Editing a minibinder against a cupin protein from Bacteroidales

The target, a cupin type-2 domain-containing protein: MTQPTHPIGQEINAFGQVINNKELMLVHLRLKSGEQVPPHDHKGQEVFFTVVAGTVEVTLDETETYRLSTGTVLHFPGEARVGVKAVEESEFFVYLINRQ

The starting binder, 93 residues long: SEKERIARALEKMRDVDPELAPYIRIKEIRKNEETGGYDIIVQIKPDPELEHVFDIPRDMIDQPEGPAKFLLVIIRSALEHNPRVREAIRRAQ

Predicted structure:
Amino acid sequence: MTQPTHPIGQEINAFGQVINNKELMLVHLRLKSGEQVPPHDHKGQEVFFTVVAGTVEVTLDETETYRLSTGTVLHFPGEARVGVKAVEESEFFVYLINRQ
Amino acid sequence: SEKERIARALEKMRDVDPELAPYIRIKEIRKNEETGGYDIIVQIKPDPELEHVFDIPRDMIDQPEGPAKFLLVIIRSALEHNPRVREAIRRAQ
């Protein structure tokens, strides 16, 4: 029986909910200026929000607002309801890590 | 029903994004028993092997306008910027 060979790494260039398994969900989105994702939660997960282009305002529990751009990761527990507003055309990744 | 609300939201997306709408087929709206949310399986007509799964969380379903607002942004963002989708649309024009 021959062993299959495969690369160790996989490049992911797609948009959307590009990984969704037992360990995590990875979301890659691009929003138009002024576009919003309504407040919602991700119970049971830890959230890491990072911007790769542009500027977004992230609001937690509809009370705390963070203005994010490239170079910063915002971490919060998924029980917080998150809303996103693109201040300008923006691209970001969201890592949602399942708690063990 | 919750599936009917989601289906209506998806029809509204067709009105808001007419450039993308002709190339989208909703294959299935399936409840996610683990999360209480829903998975929407979307096919791209020019490349039917290209399927996309969109998870809509319970919190969005519980909001009256939640499904429409959430799905419009998520589906549009994922598909509009997808190179295979853009190529398929270009070939069809």

The site spans target strands carrying Leu29, Arg30, Glu35 and Val37, with loops at Phe15 to Gln17 and Pro38 to Asp41. The binder meets it with its third strand, its second helix and adjoining loops. Every structure and change in binding described here is a computer prediction, not an observation. Each step edits the baseline, the best design so far.

Q: Binder Asp55, on the third strand, makes a backbone hydrogen bond to target Gln17 and touches Met25. Binder Asp59, in a loop, touches target His40, bonds to the Asp41 backbone and forms a salt bridge with Arg81. What do D55Q and D59S do?

A: The pair is predicted to be helpful and enters the baseline. Gln55 adds a hydrogen bond to target Asn20. Ser59 keeps the backbone bond and loses the salt bridge, but probably relieves repulsion from target Asp41. Either edit could account for the gain.

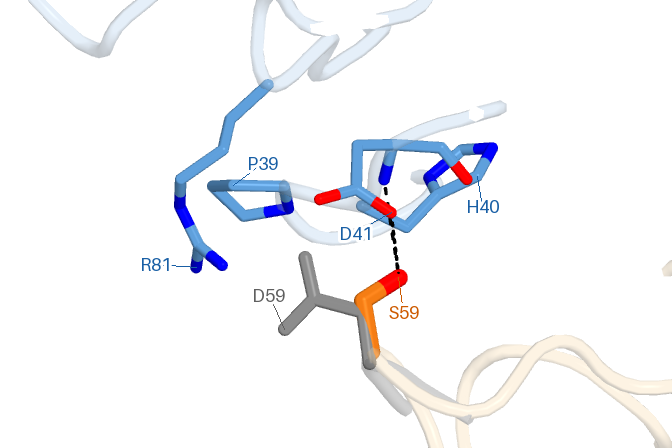
D59S near target His40, Asp41 and Arg81, with the old side chain gray, the new one orange and target residues blue. Dashes in these pictures mark polar contacts in a single prediction; the discussion ignores those that don't recur across predictions.

Q: On the second helix, binder Ser77 hydrogen-bonds to the backbone of target Arg30. How does S77N fare?

A: This edit is predicted to be helpful, and it stays. Asn77 keeps the bond and also reaches target Phe15 and Leu29, suggesting that a longer polar side chain fills the space better. Nearby, binder Val73 and Ile74 gain contacts while Phe70 loses its own.

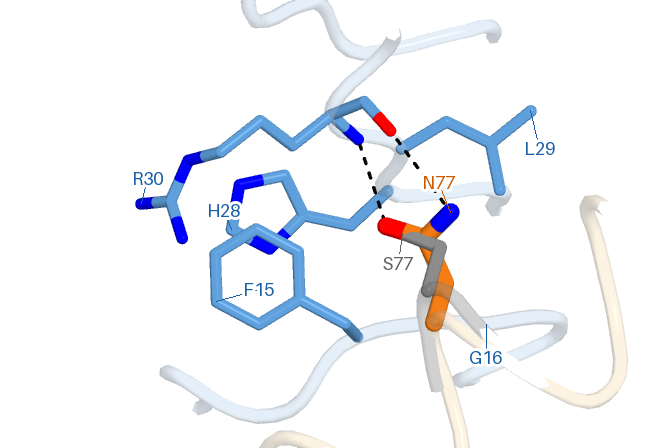
S77N beside target Phe15, Leu29 and Arg30.

Q: On the same helix, binder Ile74 touches target Gln17 and Leu29. Binder Arg76 bonds to the backbone of target Arg30, lies against the like-charged Lys32 and forms a salt bridge with Glu35. What about I74V with R76Y?

A: They are predicted to be very harmful, so the baseline stands. Val74 loses target Leu29, and Tyr76 only grazes Lys32. Losing arginine's salt bridge and hydrogen bond is a likely cost, though the smaller valine may contribute.

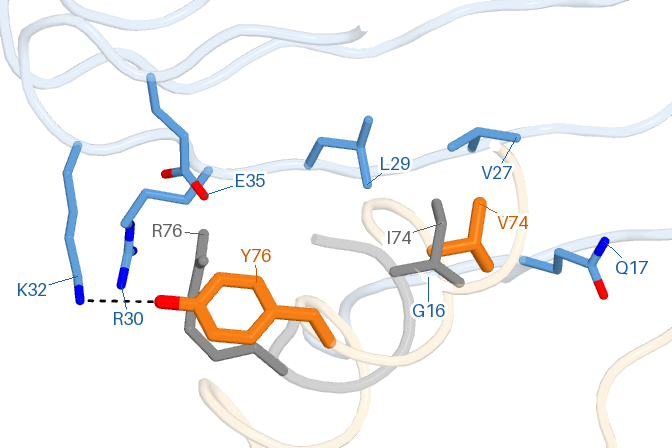
I74V and R76Y with target Gln17, Leu29, Arg30, Lys32 and Glu35.

Q: Binder Tyr23 sits in a loop with no lasting target contact. What if Y23F accompanies I74L, at the position touching target Gln17 and Leu29?

A: Together they are predicted to be helpful, and both carry forward. Phe23 stays off the target, Leu74 retains only target Gln17, and binder Phe70 regains target Val37. Leucine gives up Leu29 just as valine does, so that contact seems dispensable. The contacts do not clearly explain the gain.

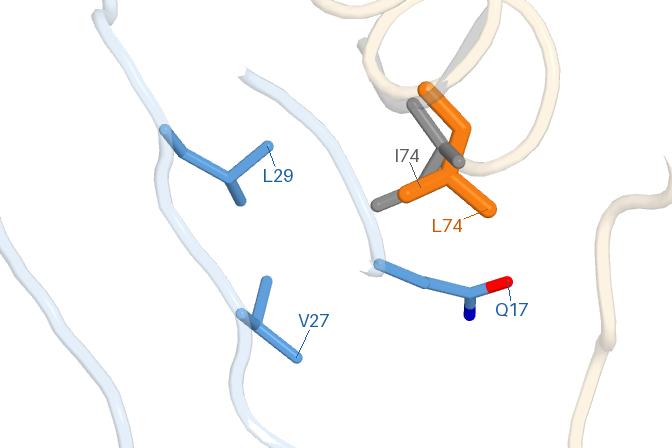
I74L near target Gln17, Val27 and Leu29.

Q: Binder Met13, on the first helix, has no stable hold on the target, while Lys69, on the second, rests against target Pro38. What follows from M13I and K69R?

A: The step is predicted to be harmful and is dropped. Ile13 remains off the target and Arg69 still meets Pro38. Binder Glu80 gains a salt bridge to target Arg30, but binder Arg76 loses its bond to that residue's backbone, possibly a poor trade.

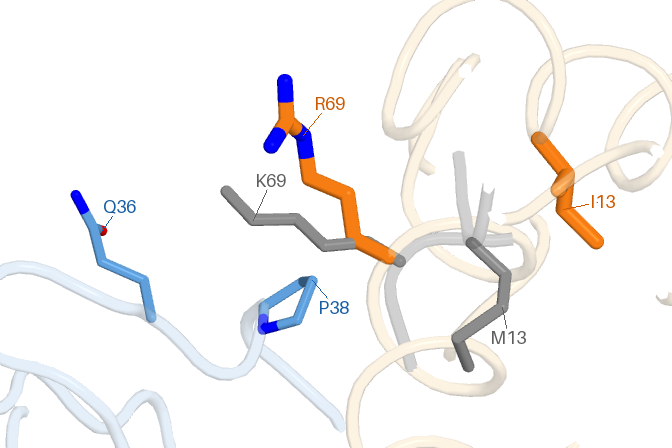
K69R and M13I, with target Gln36 and Pro38.

Q: Suppose binder Lys69, against target Pro38, changes alone. How does K69W do?

A: It is predicted to be harmful, and lysine stays. Trp69 touches target Gln36 as well as Pro38, so the wider contact brings no reward and leaves the loss unexplained.

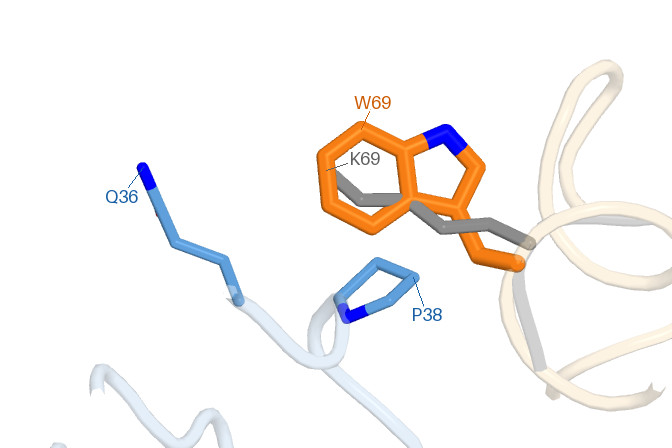
K69W beside target Gln36 and Pro38.

Q: Along the second helix, binder Lys69 touches target Pro38, binder Phe70 touches target Val37, and binder Val73 touches target Leu29, Leu31 and Glu35. What comes of K69R, F70Y and V73I?

A: The trio is predicted to be harmless but no real advance, leaving the baseline unchanged. Each new side chain keeps its predecessor's partners, as suits conservative edits, although opposing effects could be cancelling.

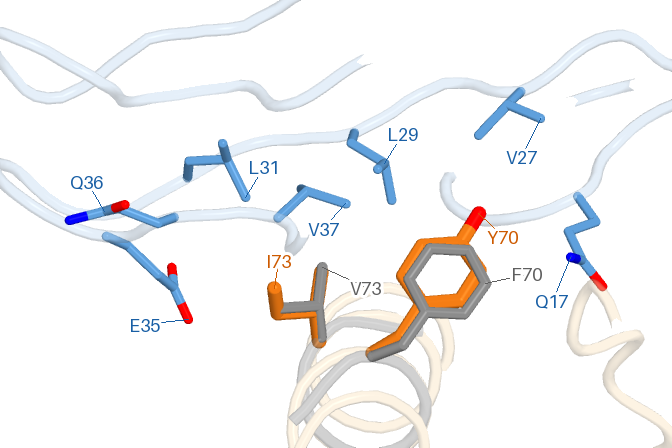
V73I and F70Y with target Leu29, Leu31, Glu35 and Val37.

Q: Binder Gln55 bonds to target Gln17 and Asn20 and touches Met25. What happens when Q55D joins K69W, at the contact with target Pro38?

A: This pairing is predicted to be very harmful, and neither edit is kept. Both positions retain their partners. Since K69W alone costs less, aspartate at 55 appears to add damage, perhaps because its charge is costly to shield from water.

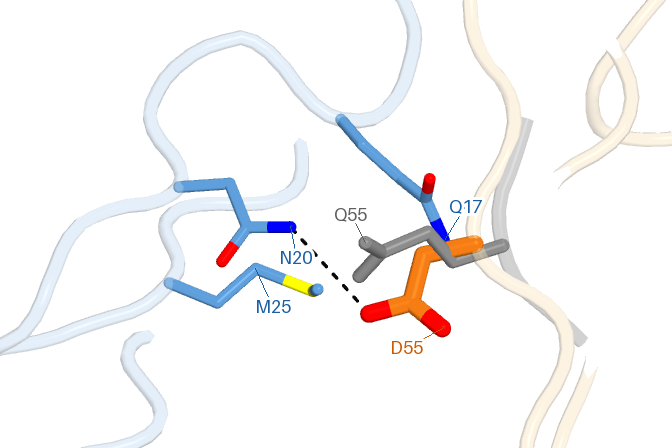
Q55D near target Gln17, Asn20 and Met25.

Q: Binder Val16, on the first helix, brushes target Lys32. Binder Asn77 touches target Phe15 and Leu29 and bonds to the Arg30 backbone. Where do V16Q and N77S lead?

A: They are predicted to be harmful and are set aside. Gln16 has no persistent contact, and Ser77 keeps asparagine's partners, but binder Arg76 loses its backbone bond to target Arg30. This fits the earlier preference for asparagine, though V16Q may share the blame.

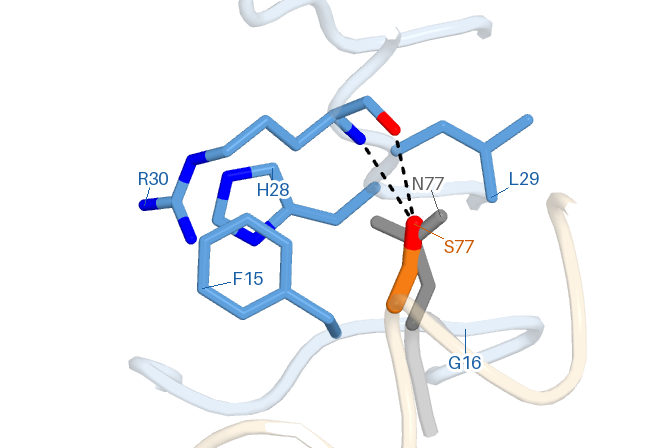
N77S beside target Phe15, Leu29 and Arg30.

Q: Binder Ile44, on the second strand, lies off the interface. Binder Met60, in a loop, touches target Pro38 and His40, and binder Val73 meets target Leu29, Leu31 and Glu35. What do I44V, M60L and V73I bring?

A: The combination is predicted to be helpful, and all three join the baseline. Val44 stays off the target, Leu60 keeps methionine's partners, and Ile73 also reaches target Val37. Fuller hydrophobic packing is plausible, but V73I also appears in the earlier neutral trio and cannot take sole credit.

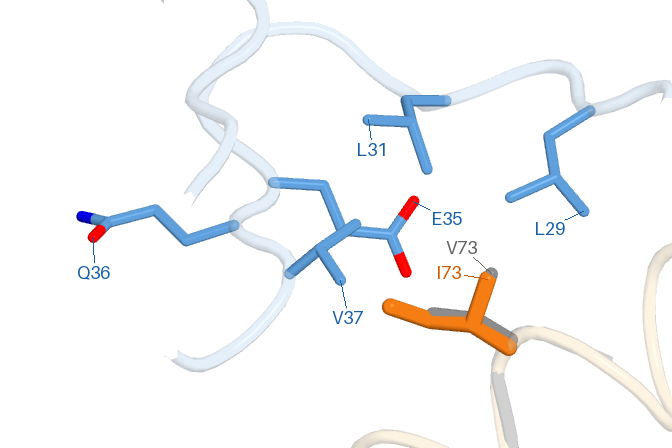
V73I among target Leu29, Leu31, Glu35 and Val37.

Q: Binder Val53, on the third strand, grazes target Gln17, and binder Lys69 still rests on target Pro38. How do V53N and K69Y turn out?

A: The edits are predicted to be harmful, so the baseline holds. Both new residues keep the old contacts, but binder Ile73 loses target Val37. That may matter, as may asparagine being less suited than valine to a strand.

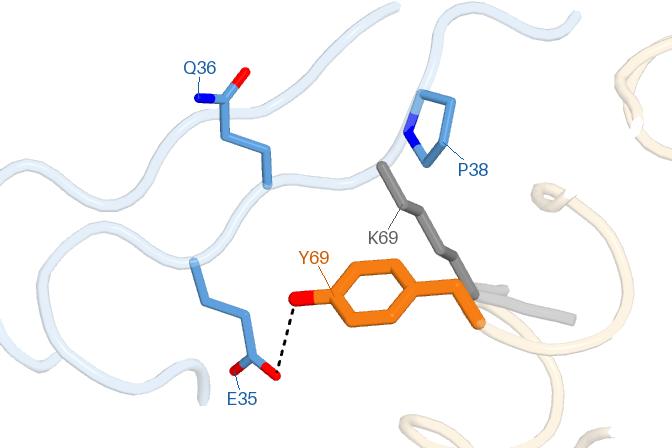
K69Y near target Glu35, Gln36 and Pro38.

Q: Binder Leu60 and Lys69 both touch target Pro38, and Leu60 also meets target His40. What is the effect of L60V with K69I?

A: This step is predicted to be harmless, with no gain to carry forward. Both new residues touch target Pro38, while Val60 lets go of His40. That contact may be expendable, unless Ile69 compensates.

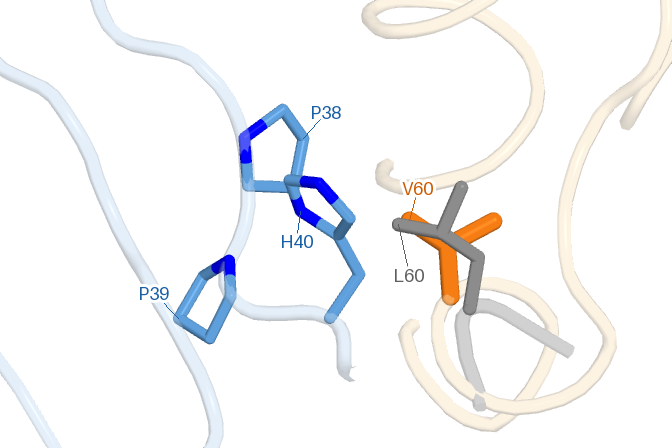
L60V beside target Pro38, Pro39 and His40.

Q: Binder Gln55 hydrogen-bonds to target Gln17 and Asn20, and binder Asn77 to the backbone of target Arg30, beside Phe15 and Leu29. What about Q55M and N77D?

A: The two are predicted to be very harmful and are discarded. Met55 loses the bond to target Asn20. Asp77 keeps its bond and adds contact with target Arg30, but puts a charge against hydrophobic Phe15 and Leu29. Either could be costly.

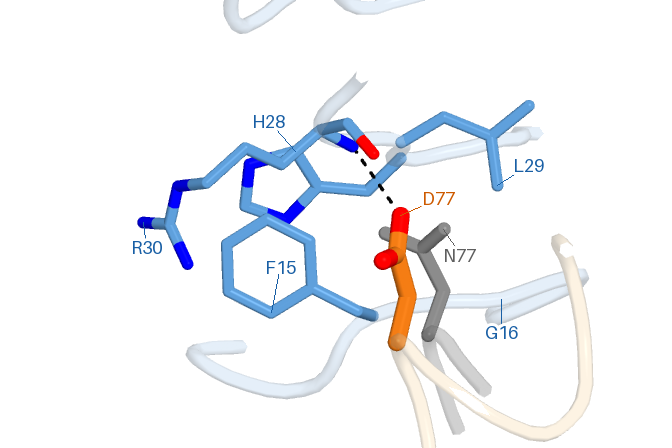
N77D with target Phe15, Leu29 and Arg30.

Q: Binder Ser59 now touches target His40 and bonds to both the backbone and side chain of Asp41. Binder Phe70 meets target Val37 and His40, and binder Leu74 meets target Gln17. How do S59R, F70T and L74F fare?

A: They are predicted to be very harmful, and none stays. Arg59 touches target Asp41 without the hydrogen bonds, and Thr70 only skims target Val37 and Pro38. Phe74 adds target Val27 and Leu29, but binder Pro57 and Leu60 lose contacts. The hold on the target loop around His40 probably loosens.

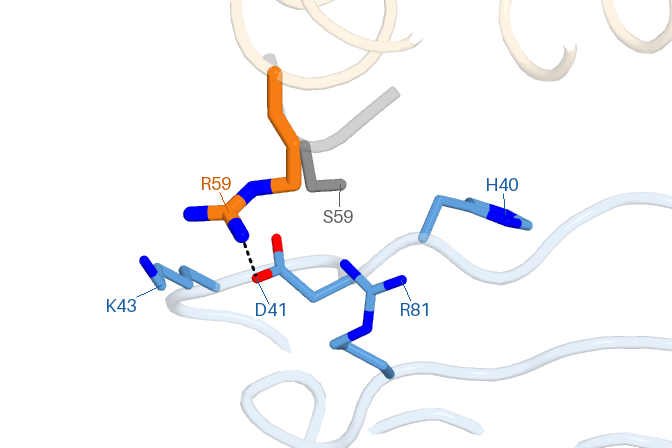
S59R near target His40, Asp41, Lys43 and Arg81.

Q: Binder Ile73 nestles among target Leu29, Leu31, Glu35 and Val37. What does I73H do alone?

A: Histidine is predicted to be very harmful, so isoleucine remains. His73 gains a hydrogen bond to the backbone of target Gln36 but loses Leu29, and binder Arg76 loses its bond to target Arg30 and its packing against Lys32. A polar ring seems to fit this largely hydrophobic patch poorly.

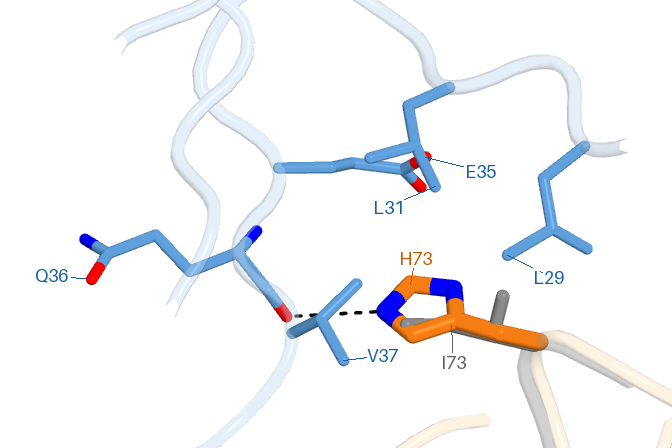
I73H among target Leu29, Leu31, Glu35, Gln36 and Val37.

Q: Binder Phe70 lies against target Val37 and His40, while binder Arg76 engages target Arg30, Lys32 and Glu35. What results from F70L and R76H?

A: The pair is predicted to be very harmful and is left behind. The binder shifts on the target, with Leu70 meeting target Leu29 and His76 finding no lasting partner. Shorter and mostly uncharged, histidine probably cannot replace arginine's salt bridge, though the lost ring at 70 may also count.

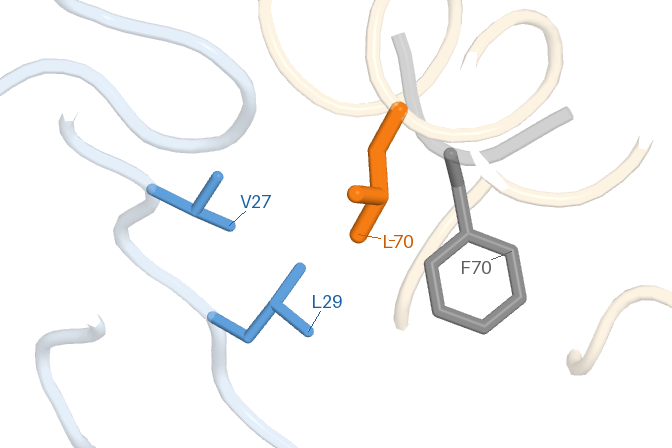
F70L near target Val27 and Leu29, with the old binder laid onto the new pose.

Q: Binder Ser59 bonds to target Asp41, binder Leu74 touches target Gln17, and binder Asn77 bonds to the backbone of target Arg30. What happens with S59N, L74Y and N77L?

A: This set is predicted to be very harmful, and the baseline is unchanged. Tyr74 spreads onto target Gly16, Val27 and Leu29. Asn59 still bonds to the side chain of target Asp41, but neither it nor Leu77 bonds to the target's backbone. Those lost bonds, or crowding at 74, may outweigh the added contact.

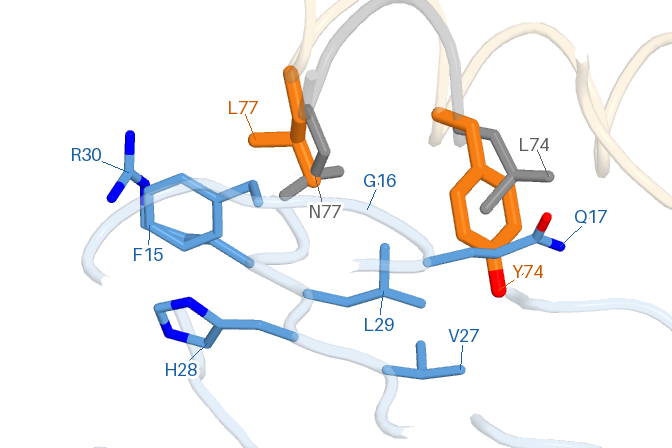
N77L and L74Y with target Phe15, Gln17, Val27, Leu29 and Arg30.

Q: Binder Asp62 sits in a loop without a regular target partner, whereas binder Arg76 bonds to target Arg30, touches Lys32 and pairs with Glu35. What do D62Q and R76L do?

A: They are predicted to be very harmful and are not adopted. The binder cannot be placed reliably, so its new contacts are unknown. Loss of arginine is the likelier cause, since leucine can form neither of its side-chain bonds, but D62Q is not tested alone.

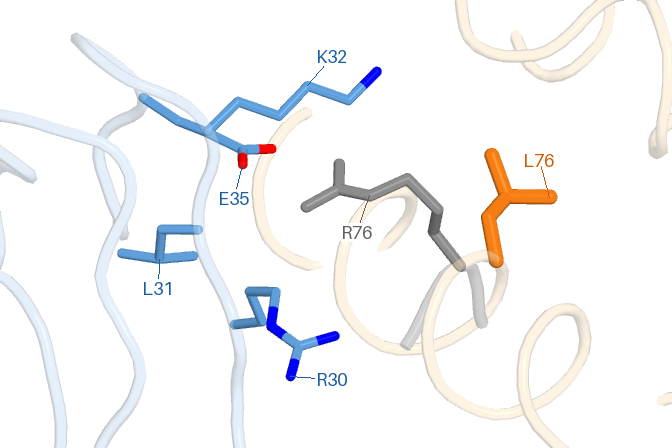
R76L near target Arg30, Lys32 and Glu35, with the variant laid onto the earlier design's pose.

The best design carries Y23F, I44V, D55Q, D59S, M60L, V73I, I74L and S77N. It is predicted to bind far better than the start, with a confidently modelled interface.

Its sequence: SEKERIARALEKMRDVDPELAPFIRIKEIRKNEETGGYDIIVQVKPDPELEHVFQIPRSLIDQPEGPAKFLLILIRNALEHNPRVREAIRRAQ

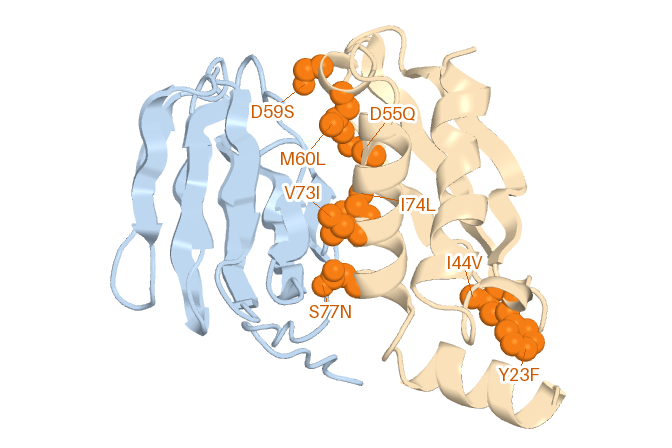
The final complex, with the target pale blue, the binder pale orange and side chains that differ from the start as orange spheres.

What does this target want? On the binder's second helix, the predictions favor a branched hydrophobic residue at 73, against target Leu29, Leu31 and Val37, and asparagine at 77, bonding to the backbone of target Arg30. They also favor binder Arg76 opposite target Glu35: every step replacing it does much worse, although each includes another edit. An aromatic ring at binder position 70 and leucine at 74 appear suitable, again judging from combined edits.

Elsewhere on the binder, the predictions favor neutral hydrogen-bonding residues, with Gln55 facing target Asn20 and a small Ser59 facing target Asp41, alongside an aliphatic residue at 60 against target Pro38. They argue against aromatic residues at binder position 69, histidine at 73, aspartate at 55 or 77, and giving up hydrogen bonds to the target's backbone in exchange for bulk.